Reading a Nanobody's Grip on Nuclear Transport Factor 2

How does a small antibody domain hold a surface that is greasy in one place and polar in the next? The target here is nuclear transport factor 2 from Blepharisma stoltei, possibly one domain of a longer protein. The site combines a helix near the start of the chain, lined with both nonpolar and amide side chains, with a neighboring stretch of loop and strand where exposed backbone offers hydrogen bonds. A binder must cover the first with fitting nonpolar surface and satisfy the second with polar groups. The binder is a nanobody, a single domain that makes contact mostly through three loops, CDR1, CDR2 and CDR3.

All structures and all outcomes below come from computation; nothing was measured in the laboratory.

Target sequence: MADINTLGLQFAQFYYNGFQTNRESLRVLFNADSMLTFESDQFKGADAIIGKFHSLTAQSIVHHILTLDVQPSTTPGSMIILITGQLQMDQDAPLKFSQVFHLIPSGGSYICTNILFRLNLG

Starting nanobody sequence: QVQLVESGGGLVQAGDSLRLSCAASGRTEDVYIMGWFRQAPGKERERVASIYPFGGYTDYADSVKGRFTISRDNAKRTLYLQMNTLKPEDTAVYYCAASDLSENDYWGQGTQVTVSS

This is the structural model for those sequences.
């Protein structure tokens, strides 16, 4: 069937496709305790996180995954996912980024408890 | 443990549709990934479609994209495969599969689908 690495890849494809085409569809990943760090700003809860996603002004954002690492975390079925890649906003030059997700099983689905995003500008 | 029982297979003509069902029983609350596989005589088993626990995200083999649809009814503990526009190369035994959070895999006994030209 699928191992944790396959599961992590399928999640990333779901996430970035949703982010690129319909950011509201990602709301199902977040609950009241979910936290996003976006660059240096922090957001808590589904409304705040999805609100940040909608606040981005680029007309298009396209992600290309360059690396993906997956590890199980402390509860059964939970996982940490590290992605490095490039994103292109509109017609700007591509930027390198790193992104971390922590996912836990909940009610037959997954909840993202922690999500961090950082452009690699150094 | 999880038990999977497929049904809905049969003999059809090219261009026809079939819907396969997979009834799940036992400790199904820990099943997070489900899918359909198929095996034609003399060939290796191949993945046809999977459904993941991320907003119902689905993934398909290239050979069936646009023709087959996987879906899941959690209330009935049933997985479906709607197969439209069937071709002779779709002839195979179709297996329902599930994976739990401990990476245990469960398989049904299979149902035969035969597509005549």

Residues are numbered sequentially along each chain shown. In the starting model, the nanobody's CDR2 lies along the target helix: Phe54 reaches target Leu7, Gln10, Phe11, Phe14 and Tyr110, while Tyr52 and Tyr57 lie nearby. Tyr32 in CDR1 covers target Pro105 to Tyr110, and CDR3 meets target Met1 and the Gly77 loop. This design is the first template, and each substitution is judged against the template of the moment.

Assess whether the Tyr52 to Trp variant, in CDR2, is likely to gain or lose affinity for the target. It is likely to lose affinity, by a large predicted margin, so the template stays. Tyr52 packs against target Gln10; with Trp, the model no longer settles on a dependable placement. The larger ring system may not fit here, though the contacts alone do not prove it.

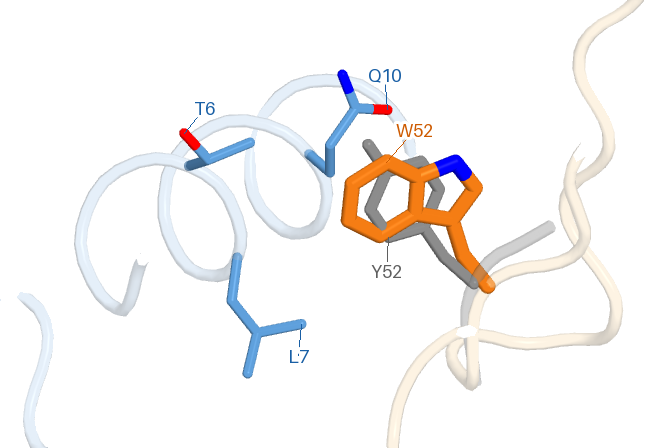
Tyr52 to Trp in close-up, with the old side chain gray, the new one orange, and target residues Thr6, Leu7 and Gln10 blue. Here and below, any dashes link polar atoms that lie close in one sampled model; the text follows the consensus of the predictions, so the two can differ.

Do Glu29 to Ile in CDR1 and Pro53 to Arg in CDR2, made together, make the binder–target association less stable? Yes, the association is predicted to be much less stable, and the template is kept. Glu29 has no steady target contact, whereas Pro53 packs on target Ser109 and Tyr110 and shares a backbone-to-backbone hydrogen bond with Tyr110. The long, charged Arg may disturb that close packing, but the pair cannot be separated.

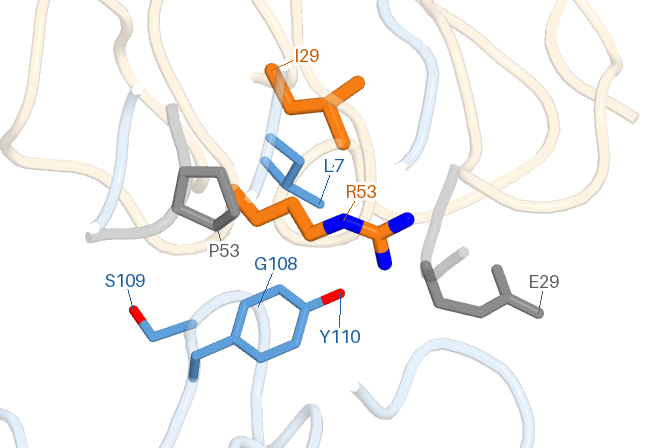
Pro53 to Arg and Glu29 to Ile, laid onto the earlier design's pose, with target Leu7, Gly108, Ser109 and Tyr110.

Can you tell me whether Glu29 to Ile with Asn104 to Arg, the latter in CDR3, improves or worsens binding to the target? It worsens it, with a large predicted loss, and the template is unchanged. Neither original residue holds a steady contact with the target, and the variant yields no reliable interface to compare. The contacts therefore leave this result unexplained.

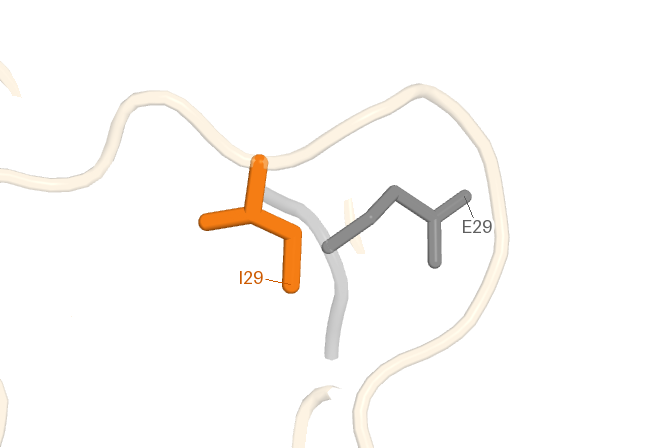
Glu29 to Ile in close-up, where no target residue is close enough to be drawn.

Is binding to the target worse or better with Phe54 to Met in CDR2? Worse, and by a wide predicted margin; the template remains. Phe54 touches target Leu7, Gln10, Phe11, Phe14 and Tyr110, more target residues than any other side chain in this design. Met is also nonpolar, but it is flexible and lacks an aromatic ring, which may be why the modelled association loses its definition. Because this substitution stands alone, the loss belongs to it.

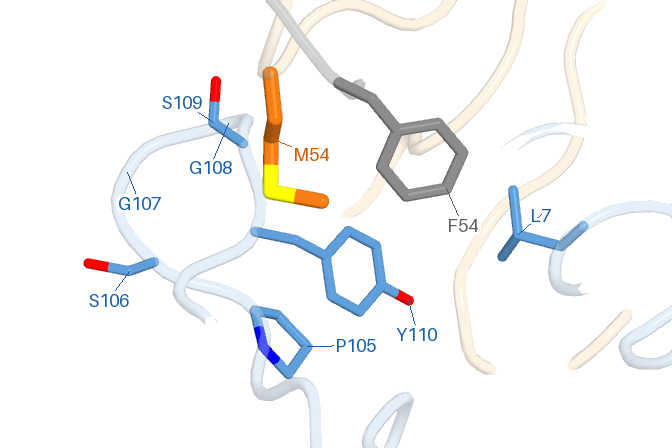
Phe54 to Met, laid onto the earlier design's pose, with target Leu7, Pro105, Ser106, Gly107, Gly108, Ser109 and Tyr110.

Assess whether the variant with Tyr32 to Thr and Met34 to Leu, both in CDR1, is likely to gain or lose affinity. It is likely to lose affinity, with a large predicted drop, and is not carried forward. Tyr32 packs on target Pro105, Gly108, Ser109 and Tyr110, and its side chain hydrogen-bonds to the backbone of Gly108. Met34 only grazes target Met1. Thr is too small to cover the same surface, a likely contributor, although the two changes are not tested apart.

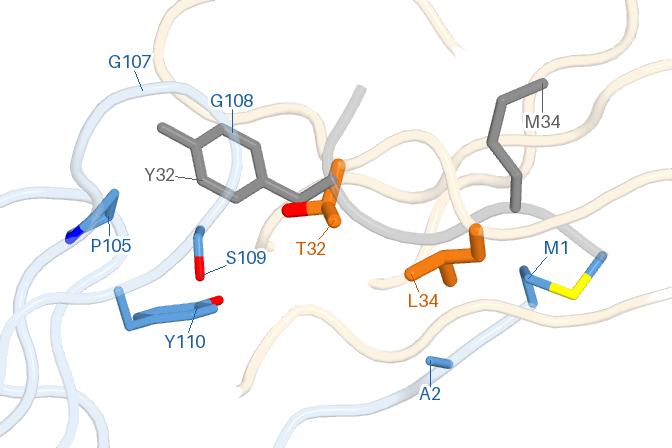
Tyr32 to Thr and Met34 to Leu, with target Met1, Ala2, Pro105, Gly107, Gly108, Ser109 and Tyr110.

Do Ile33 to Val in CDR1 and Pro53 to Val in CDR2 make the association less stable? Yes, much less stable in the prediction, so the template stands. Ile33 packs on target Met1 and Leu7; Pro53 lies against target Ser109 and Tyr110. Val is slightly smaller than Ile and lacks proline's rigid ring, so either site could lose some fit. Which one matters more is not resolved.

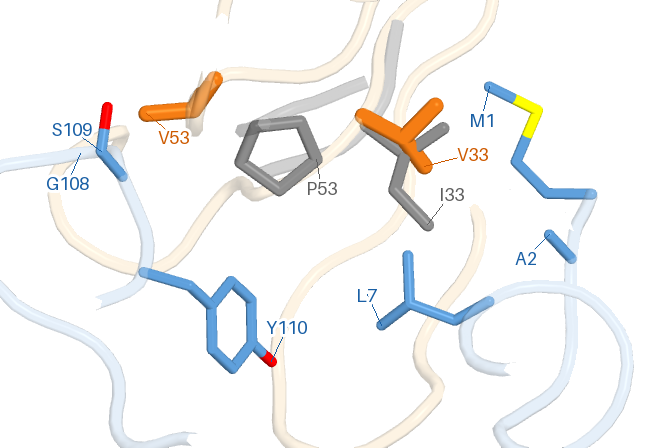
Pro53 to Val and Ile33 to Val, laid onto the earlier design's pose, with target Met1, Ala2, Leu7, Gly108, Ser109 and Tyr110.

Can you tell me whether Tyr57 to Trp in CDR2 improves or worsens binding to the target? It improves it, by a large predicted margin, and this design becomes the new template. Tyr57 packs on target Gln10 and Phe14. Trp57 keeps both, adds target Gln13 and Asn17, and forms a hydrogen bond with Gln10. Nearby, the binder's Asp59 now also packs on Gln10. A broad aromatic side chain that can also hydrogen-bond plausibly suits this mixture of amides and a Phe.

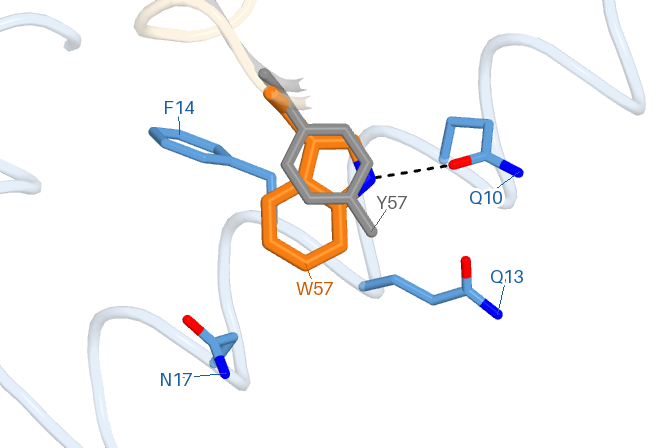
Tyr57 to Trp in close-up, with target Gln10, Gln13, Phe14 and Asn17.

Is binding to the target worse or better when Tyr32 to Phe and Pro53 to Arg are added to the Trp57 template? Worse, with a large predicted loss, and the template is kept. Tyr32 hydrogen-bonds to the backbone of target Gly108, and Pro53 packs on target Tyr110. Phe keeps the ring but removes the hydroxyl, so that bond cannot form. Arg also brings charge and length to position 53, and the blame cannot be divided.

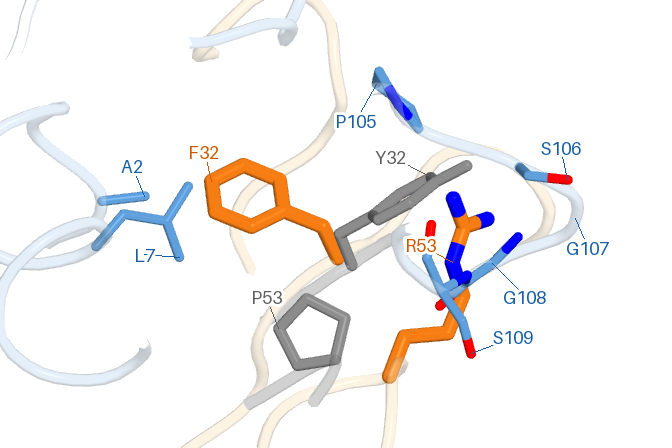
Tyr32 to Phe and Pro53 to Arg, laid onto the earlier design's pose, with target Ala2, Leu7, Pro105, Ser106, Gly107, Gly108 and Ser109.

Assess whether the variant with Asp59 to Ser in CDR2 and Glu103 to Phe in CDR3 is likely to gain or lose affinity. It is likely to gain affinity, a plain predicted improvement, and it replaces the template. Glu103 makes only marginal contact with target Asp3 and Ile4; Phe103 packs on both and on Leu7. Ser59 keeps only a light touch on target Gln10, where Asp59 packed. The backbone of Pro53 also gains a hydrogen bond to target Ser109. Exchanging an acid near Asp3 for a nonpolar ring probably helps, but the pair shares the credit.

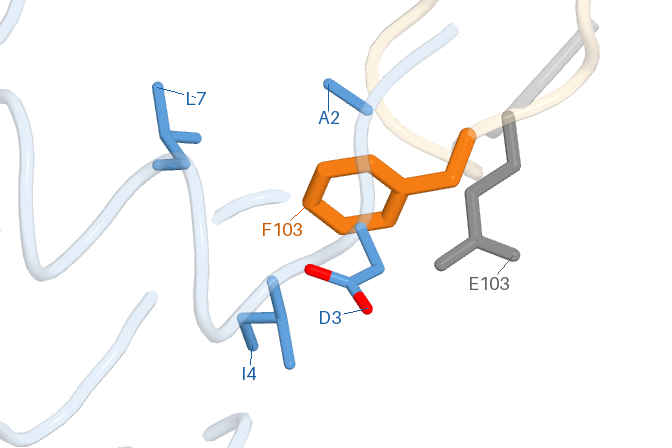
Glu103 to Phe in close-up, with target Ala2, Asp3, Ile4 and Leu7.

Do Tyr32 to His in CDR1 and Phe54 to Tyr in CDR2 make the association less stable? Yes, the predicted association is far less stable, and the template stays. Tyr32 covers the Pro105-to-Tyr110 stretch of the target, and Phe54 sits among target Leu7, Gln10, Phe11, Phe14 and Tyr110. Tyr adds a polar hydroxyl that may be unwelcome in such a largely nonpolar setting, while His offers a smaller ring than Tyr. Their effects remain entangled.

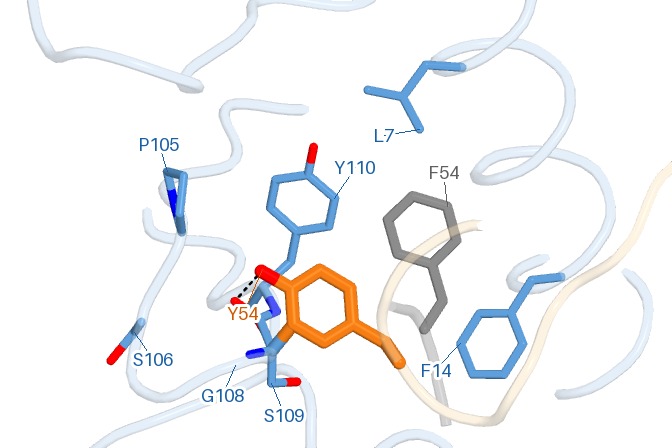
Phe54 to Tyr in close-up, with target Leu7, Phe14, Pro105, Ser106, Gly108, Ser109 and Tyr110.

Can you tell me whether Phe54 to Tyr, now paired with Ser59 to Thr, improves or worsens binding? It worsens it, again by a large predicted margin, and the template is unchanged. Ser59 has only slight contact with target Gln10, whereas Phe54 is central to the helix contact. The added hydroxyl at position 54 is a reasonable suspect, but Thr59 is not tested by itself.

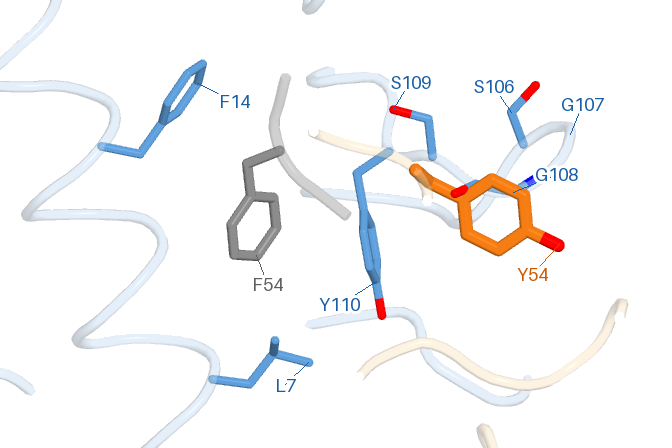
Phe54 to Tyr, laid onto the earlier design's pose, with target Leu7, Phe14, Ser106, Gly107, Gly108, Ser109 and Tyr110.

Is binding to the target worse or better with Pro53 to Asn in CDR2 and Ala98 to Trp in CDR3? Worse, with a large predicted loss, so neither change is retained. Pro53 packs on target Tyr110 and its backbone hydrogen-bonds to Ser109; Ala98 lies at the margin of target Met1. Asn gives up the nonpolar ring, and Trp is very much larger than Ala. Either could upset the fit, and the model does not say which.

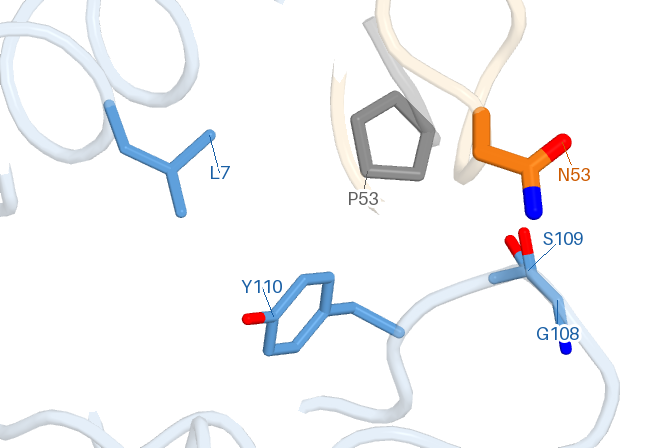
Pro53 to Asn, laid onto the earlier design's pose, with target Leu7, Gly108, Ser109 and Tyr110.

Assess whether the variant with Ala97 to Gly and Ala98 to Leu, both in CDR3, is likely to gain or lose affinity. Likely neither; predicted affinity roughly holds, and the template is retained. Gly97 has less contact with target Met1 than Ala97, and Leu98 gains little there. Elsewhere, the binder's Val31 picks up target Pro105, Gly108 and Ser109, while Tyr32 gives up Pro105 and Gly108, including its hydrogen bond. These gains and losses may offset each other.

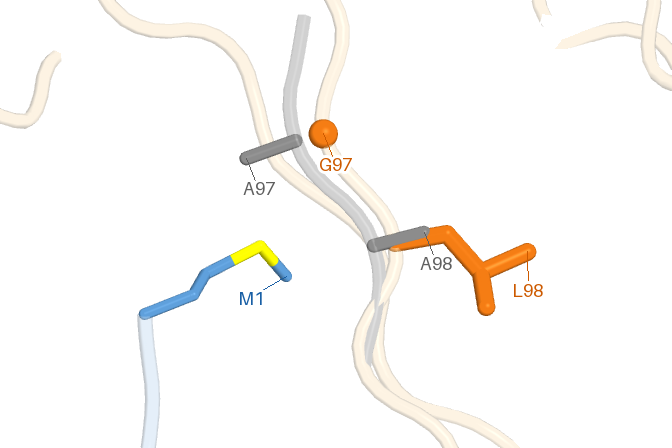
Ala97 to Gly and Ala98 to Leu in close-up, with target Met1.

Does Ala97 to Val in CDR3 make the association less stable? No, predicted stability is about the same, and the template does not change. Val97 still packs on target Met1, and Phe54 gains contact with target Met79. The extra bulk is evidently tolerated in the model, without a clear benefit.

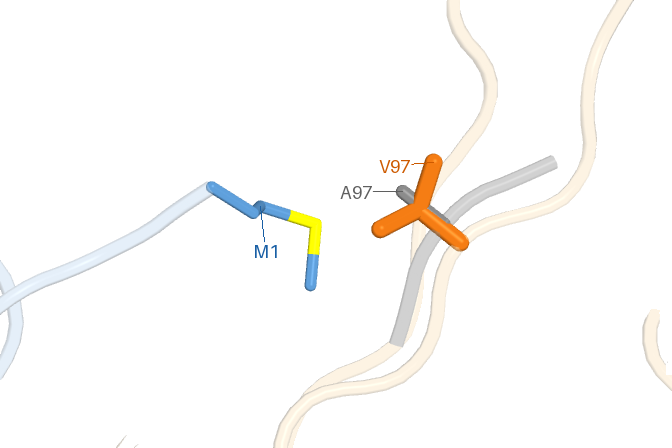
Ala97 to Val in close-up, with target Met1.

Can you tell me whether Gly55 to Arg in CDR2 with Phe103 to Leu in CDR3 improves or worsens binding? It worsens it, by a large predicted margin, and the template stays. Gly55 just reaches target Phe14, while Phe103 packs on target Asp3, Ile4 and Leu7. Leu is nonpolar but smaller and not aromatic, and Arg places a long charged chain where there was none. The two possible causes are not separated.

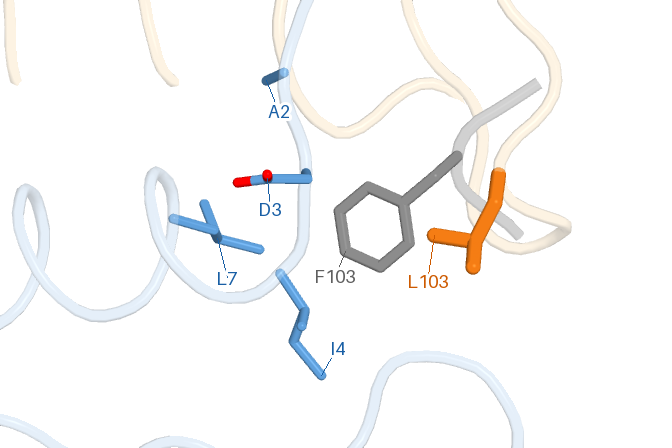
Phe103 to Leu, laid onto the earlier design's pose, with target Ala2, Asp3, Ile4 and Leu7.

Is binding to the target worse or better with Trp57 to Thr in CDR2 and Ala98 to Leu in CDR3? Worse, a plain predicted loss, and the template is kept. Trp57 packs on target Gln10, Gln13, Phe14 and Asn17 and hydrogen-bonds to Gln10; Thr57 retains only faint contact with Gln10 and Phe14. Contact again moves from Tyr32 to Val31, as in the earlier design carrying Leu98. The small Thr probably accounts for much of the loss, though Leu98 accompanies it.

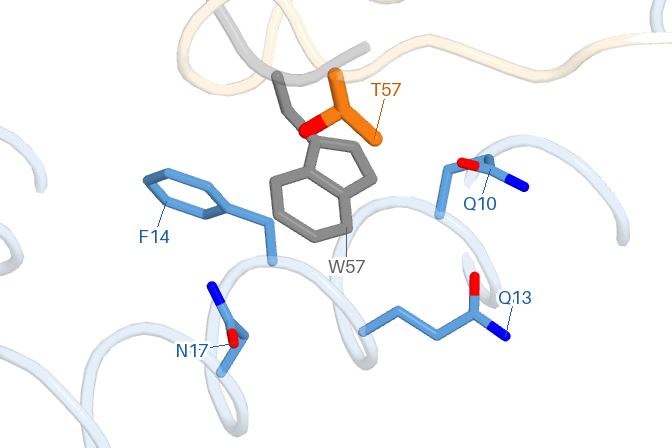
Trp57 to Thr in close-up, with target Gln10, Gln13, Phe14 and Asn17.

Assess whether the variant with Tyr32 to Trp in CDR1 and Leu101 to Met in CDR3 is likely to gain or lose affinity. It is likely to lose affinity, a plain predicted decline, so the template is not replaced. Trp32 packs on the same four target residues as Tyr32 but exchanges the hydrogen bond to the Gly108 backbone for one to Tyr110. Met101 keeps target Pro105 and loses Gly77. Trp57 even gains a hydrogen bond to the Gln10 backbone, so the contacts only partly explain the decline.

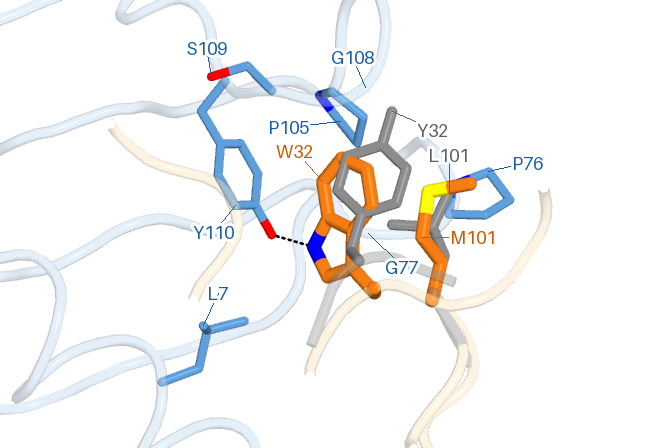
Tyr32 to Trp and Leu101 to Met, with target Leu7, Pro76, Gly77, Pro105, Gly108, Ser109 and Tyr110.

The best design overall is therefore the starting nanobody with Tyr57 to Trp, Asp59 to Ser and Glu103 to Phe. Its predicted binding is far better than the start's, and its modelled interface is well defined.

Final nanobody sequence: QVQLVESGGGLVQAGDSLRLSCAASGRTEDVYIMGWFRQAPGKERERVASIYPFGGWTSYADSVKGRFTISRDNAKRTLYLQMNTLKPEDTAVYYCAASDLSFNDYWGQGTQVTVSS

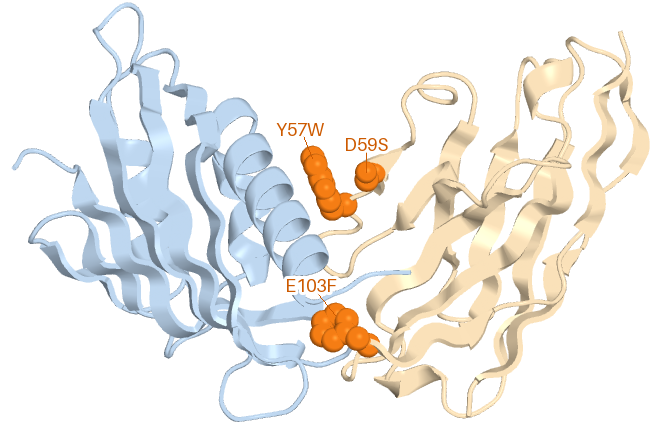
The whole final complex, with the target pale blue, the binder pale orange, and the side chains that differ from the start shown as orange spheres.

What does this target want from a binder? The predictions favor a broad aromatic at position 57, where Trp spans target Gln10, Gln13, Phe14 and Asn17. They favor Phe at position 54: Met fails there alone, and Tyr fails in two different pairings. Tyr is the best residue seen at position 32, where it combines ring packing with a hydrogen bond to the Gly108 backbone, though every alternative there came with a second change. Pro53 is likewise best left in place, with the same reservation. Phe103 appears useful against target Ile4 and Leu7, but its gain arrived together with Ser59. Tyr52 should not be enlarged to Trp. Position 97, beside target Met1, looks permissive toward small side chains and offers little predicted gain. The predictions thus favor filling the helix face with well-fitted aromatic surface, keeping the polar link to the Gly108 backbone, and avoiding added bulk or charge where the fit is already close.